Researcher: How can a nanobody's loops fit a surface that mixes oily side chains with charges of both signs, and make up for the water they displace? The target is a nuclear transport factor 2 family protein.

Target: MEASAKKLFERYERFFNTSLKGDMNAEEIGSLYASDFITASPAGVMTGKNDDNLKEAMTKAYERYRVIGTEGIRIRDIRISAIDDHHCIAHVSWTANFTRKGQSNVAIDFDVHYFVQTLDGEPKVFGWVSGDEQALLKEHGIA

Starting nanobody: DVQLVESGGGLVQPGGSLRLSCAASESTFDTYDMAWYRQGPGEQRELVAVIRFFGFPMYADSVKGRFTISRDNAKNMVYLLMSNLRPEDTAVYYCNRSLSGPWGQGTQVTVSS

Structure prediction before any mutation:
């Protein structure tokens, strides 16, 4: 379970970085998320469905990522908290890199805590919580 | 110290479209997740859409496929493009980083036939 969860996020990392180059595979999105999911952040709690509307929204998201100068993301660390044989929390430490007009590269570190269900050897994200990464970015002078 | 000004609301017929704008005063706007909320008459404020600081959008089920959130970091702007509007979308719309406020005046959207 821990190894398969780590491979899920390594696959997401590659998917994200490939998608920035205009190669987004909408079917890959379907394999990363459960059919229903819940998210929480300081903005509130939202639910989502892994459907054609999500695929369309993600296509627009990558267009926007390119417009704002996103160069990629990378995993700094993955820590797994097991809940039971089928469920874990994956604490993923990310770095996103940007090139803004007239500036050198900007790196922004953030953490996301993902709920992962593995059924029949297939790990999928069914929720996540964004930490207070904006406060952390502010502290490092990026915000 | 963040000032957020919503605009672009109005009266529109069912099936119509509107584009809401949120102007932010904070110079580090591009490092924050931003969201649109709405509050109908006698209702609590509800989250409508979120855009992550790196541009990833998420939507409430009631608006998915009809609304698009976007951001322009060069102008410190967040937008909500609303299409195929329904009477149940009638509300005051607010932008913010968090449910904790502080809240601006919002912009009224009224969908009526």

Modeller: All structures and binding outcomes here are computed, with none measured by experiment. Numbering runs sequentially along each chain, without an antibody scheme. Mutations are always in the binder, and the parent sequence is the best design so far.

Researcher: What does V50L+P57R do? In CDR2, V50 rests against target M46, and P57 against target A57.

Modeller: Predicted affinity is lower, and the parent sequence stays. No reliable binding pose emerges. Larger side chains may crowd the interface, but neither mutation can be singled out.

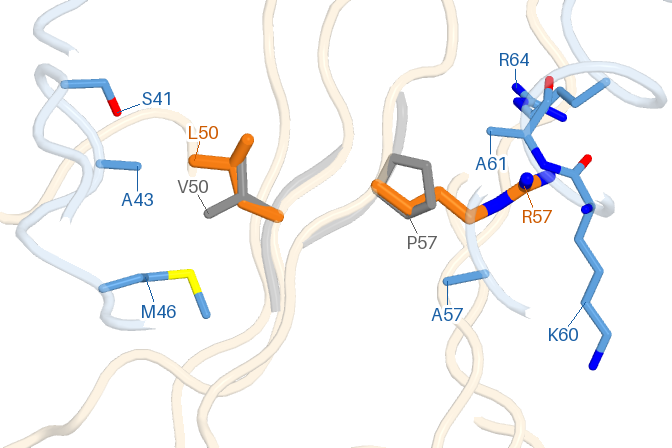
V50L+P57R laid onto the earlier pose near target M46 and A57, with old side chains gray, new ones orange and target residues blue. Each close-up shows one of several predicted models, with close polar atoms joined by dashes; the discussion ignores those that don't recur across predictions.

Researcher: And D30R+F53L? D30 in CDR1 forms a salt bridge with target R100, while F53 in CDR2 contacts target I108, F110 and L137.

Modeller: The pair is expected to help and is carried forward. R30 sits near target R100, a like charge, but L53 meets target F98, binder F54 gains target F16, and binder G55 makes a backbone hydrogen bond to target Y65. Better seating of CDR2 may outweigh the lost salt bridge.

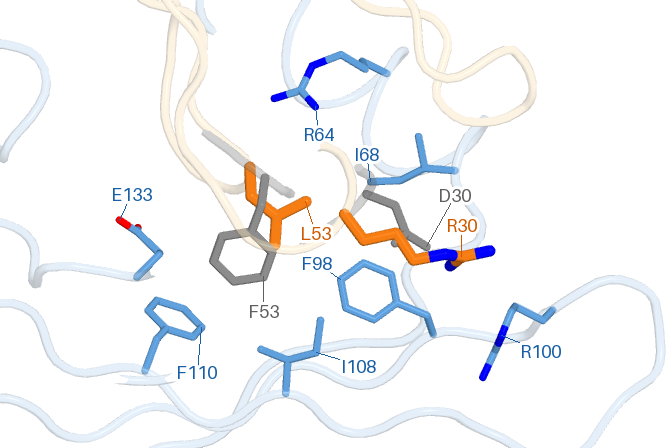
D30R+F53L with target F98, R100, I108 and F110.

Researcher: Next is T31S+D33V, in CDR1. T31 now lacks a consistent contact, and D33 lies near target E133.

Modeller: Predicted affinity is higher, making this the parent sequence. S31 meets target Q134, V33 grazes target S41 and A43, and binder R52 gains hydrogen bonds to target S130 and the A40 backbone. Removing repulsion between acids is a plausible reason, though the mutations are not separated.

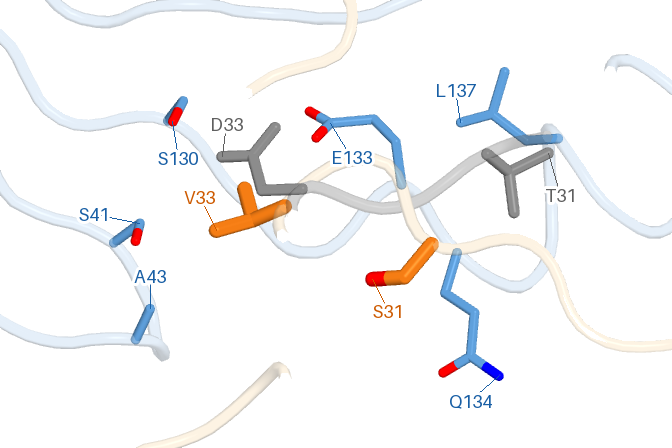
T31S+D33V with target S41, A43, E133 and Q134.

Researcher: What about F54D? This CDR2 ring sits among target F16, Y65, T70, A96, F98 and F110.

Modeller: It is predicted to be very harmful and is dropped. The model finds no convincing placement for the binder. A largely aromatic pocket probably cannot compensate a carboxylate for losing its water.

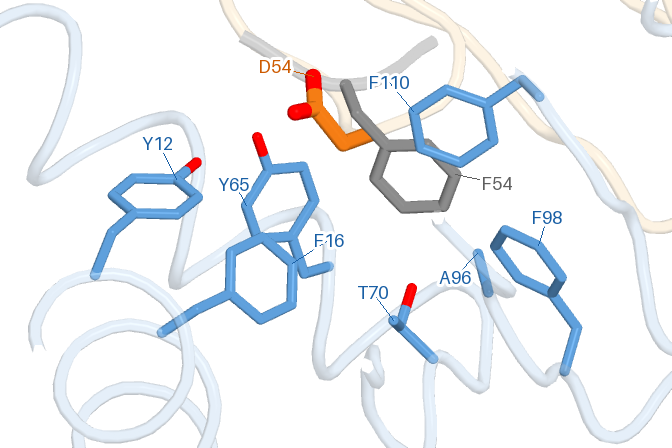
F54D with target F16, Y65, F98 and F110.

Researcher: How does Y59W+S98M fare? Y59 in CDR2 brushes target M46 and T47, and S98 in CDR3 touches target P42.

Modeller: Predicted affinity is much lower, so the parent sequence stands. M98 still touches P42, while W59 reaches target A57 and binder F56 loses it. Added bulk may displace CDR2, but these contacts hardly explain so large a loss.

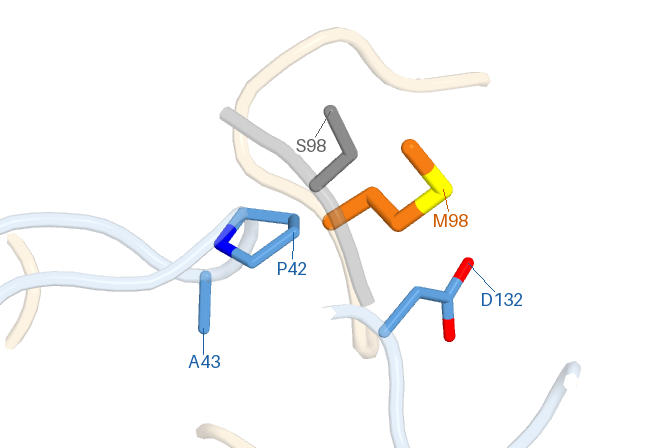
S98M with target P42, A43 and D132.

Researcher: And L99F? In CDR3, L99 makes a backbone-to-backbone hydrogen bond with target P42.

Modeller: That is expected to hurt, and leucine stays. The backbone bond survives, but binder R52 loses its bonds to target A40 and S130. The ring may shift the binder enough to disturb another loop.

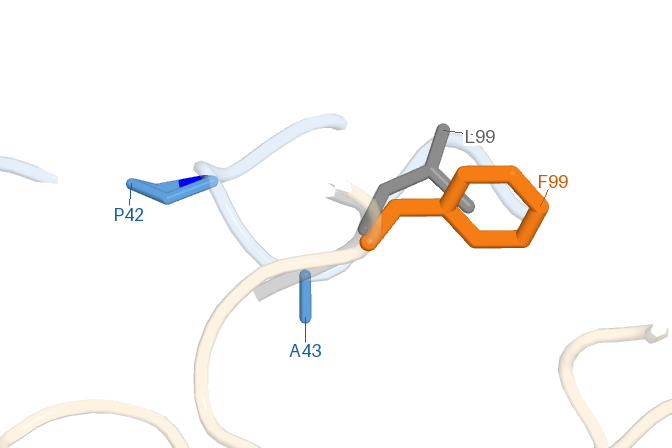
L99F with target P42 and A43.

Researcher: What happens with F56P? In CDR2, F56 contacts target Y33, F37, L54, A57, M58 and W128.

Modeller: It is predicted to be helpful and joins the parent sequence. P56 retains target L54, M58 and W128. Binder P57 gains target A57 and binder R97 bonds to target A43 through their backbones, although G55 loses a bond to target R64. Proline may hold the loop in a suitable shape, offsetting its smaller surface.

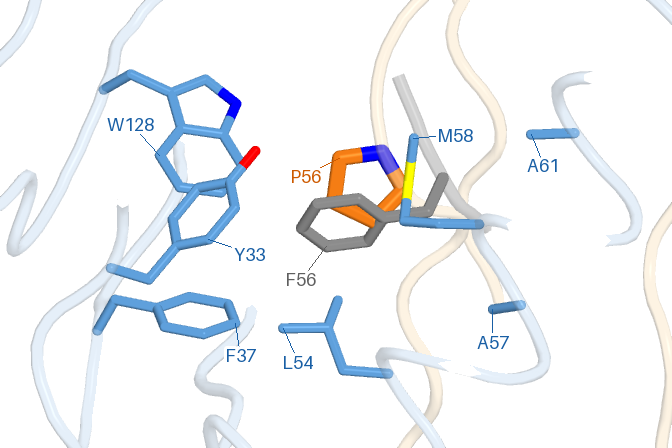
F56P with target L54, M58 and W128.

Researcher: Consider Y32G+L99I. Y32 in CDR1 lies against target F110 and S130, and L99 has its backbone bond to target P42.

Modeller: Predicted affinity is lower, and neither is kept. I99 preserves the bond, G32 only skims target E133, and binder R52 loses target A40. Glycine probably leaves hydrophobic surface uncovered and loosens the loop, though isoleucine could contribute too.

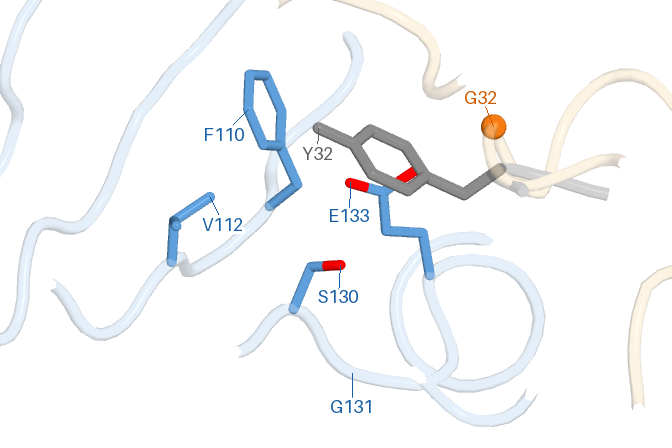
Y32G with target F110, S130 and E133.

Researcher: What of S31F+V50L? S31 lightly touches target Q134 and L137, and V50 contacts target M46.

Modeller: Together they are expected to hurt and are discarded. F31 merely grazes Q134. L50 adds target A43, but binder R52 loses target A40 and binder P56 loses target W128. Leucine may push CDR2 out of place, although V50L never appears alone.

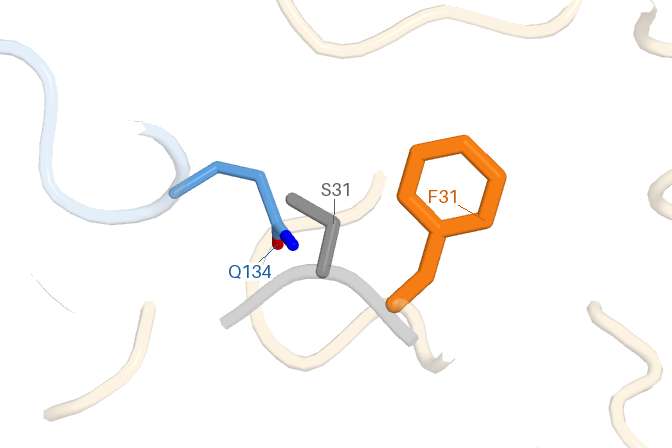
S31F beside target Q134, with the old binder laid onto the new pose.

Researcher: And P57A, where the proline rests against target A57?

Modeller: Predicted affinity is higher, so alanine is carried forward. It makes only faint contact itself, but binder P56 takes up target A57 and G55 regains its backbone bond to target R64. Removing the second of two adjacent prolines may let the loop settle.

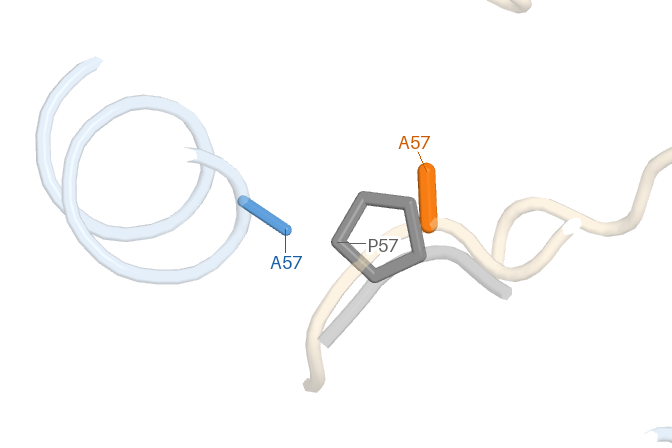
P57A beside target A57.

Researcher: What about R97Y in CDR3? R97 touches and hydrogen-bonds to target Q134.

Modeller: It is predicted to be harmless, with no clear gain, so arginine remains. Y97 brushes target P42, A43 and Q134, while binder V33 gains contact with target S41 and A43. The hydrogen bond seems dispensable, or the new contacts offset its loss.

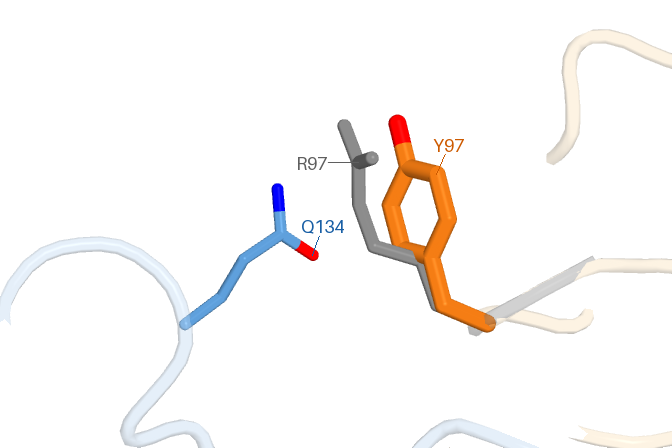
R97Y beside target Q134.

Researcher: And G55S? The backbone of this CDR2 glycine bonds to target R64 and Y65.

Modeller: Serine is predicted to be harmful and is left out. Both bonds persist, while binder F29 and R30 lose target Q134 and A143, respectively. The contacts give no clear explanation, but the turn may favor backbone angles that glycine adopts more easily.

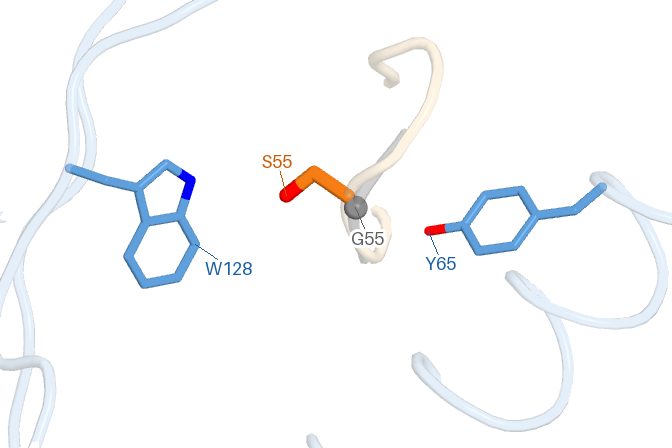
G55S with target Y65 and W128.

Researcher: How about S31I+M58I? S31 has glancing contacts with target Q134 and L137, and M58 in CDR2 lies against target F37 and M46.

Modeller: These are expected to help, giving a new parent sequence. I58 keeps both partners, I31 skims target E133, and binder F29 moves from target Q134 to F98 and I108. That more hydrophobic setting probably suits its ring, though either mutation could be responsible.

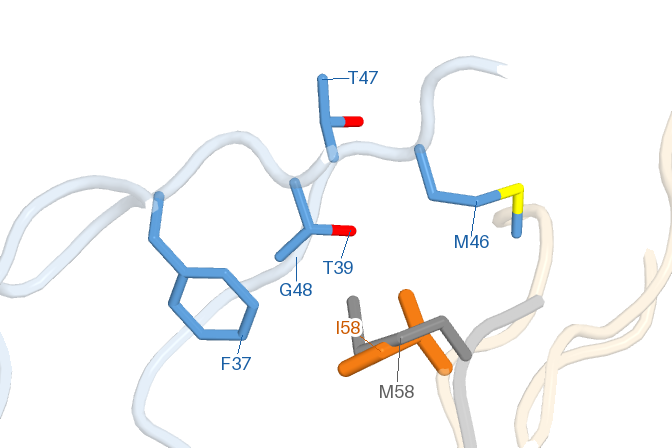
M58I with target F37, T39 and M46.

Researcher: What does R30S do? R30 now forms a salt bridge with target E139.

Modeller: Predicted affinity is lower, so arginine stays. S30 touches target A143, while binder F29 loses target F98 and I108 and binder Y32 loses target F110. The salt bridge may help position CDR1 over those hydrophobic residues.

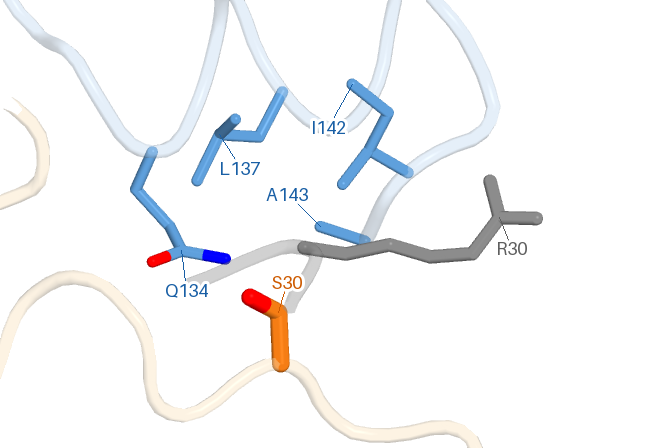
R30S near target I142 and A143, with the old binder laid onto the new pose.

Researcher: And F29V? In CDR1, F29 contacts target I68, F98, R100 and I108.

Modeller: It is expected to hurt and is not adopted. V29 only just reaches I108, and binder R52 loses a backbone bond to target R64. Valine is probably too short to span this patch.

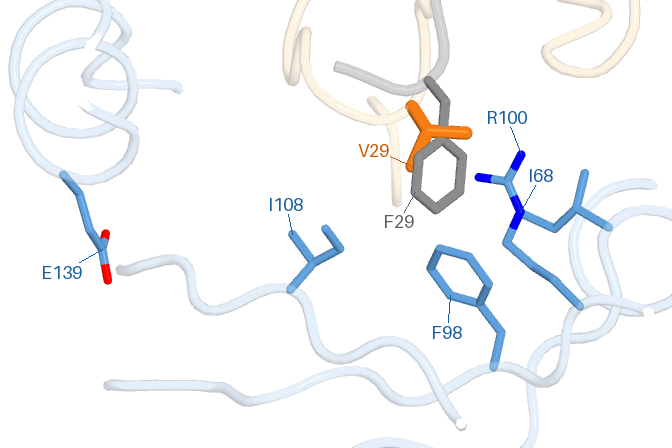
F29V with target I68, F98, R100 and I108.

Researcher: What about Y32R+F54A? Y32 touches target F110 and G131, and F54 sits among target F16, Y65, A96, F98 and F110.

Modeller: Predicted affinity is far lower, leaving the parent sequence unchanged. No dependable pose is found. Alanine would leave the pocket mostly empty, consistent with F54D, but putting a charge beside target F110 may also matter.

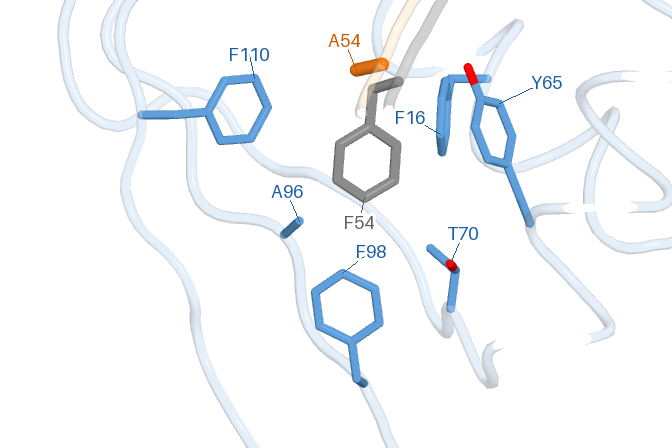
F54A with target F16, Y65, F98 and F110.

Researcher: Which design is best overall?

Modeller: The one carrying D30R+T31I+D33V+F53L+F56P+P57A+M58I. Its predicted affinity is much higher than at the start, and its interface is modelled with confidence.

Final nanobody: DVQLVESGGGLVQPGGSLRLSCAASESTFRIYVMAWYRQGPGEQRELVAVIRLFGPAIYADSVKGRFTISRDNAKNMVYLLMSNLRPEDTAVYYCNRSLSGPWGQGTQVTVSS

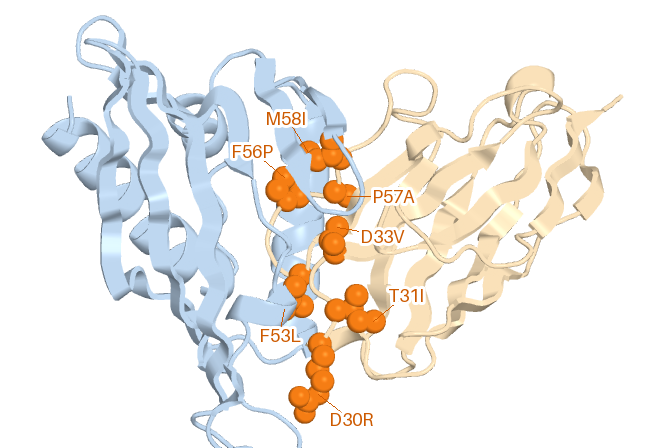
The final complex, with the target pale blue, the binder pale orange and side chains that differ from the start as orange spheres.

Researcher: What does this target want from a binder?

Modeller: The predictions favor an aromatic anchor, F54, in the pocket lined by target F16, Y65, F98 and F110. In CDR1, they favor the ring of F29 across target I68, F98 and I108, and R30 paired with target E139. Y32 covers target F110, although it is never changed alone.

Beyond the anchor, they favor glycine at binder position 55, proline at 56 and alanine at 57. Binder V50 and I58 provide compact hydrophobic contact with target M46. Binder R52 hydrogen-bonds to target A40 and S130, and L99 pairs with the target P42 backbone, while position 97 tolerates arginine or tyrosine.

They disfavor an acid at binder position 54, shorter side chains at 29 or 30, serine at 55 and phenylalanine at 99. With less certainty, because those mutations come in pairs, they also argue against an acid at 33 and extra bulk at 50, 59 or 98.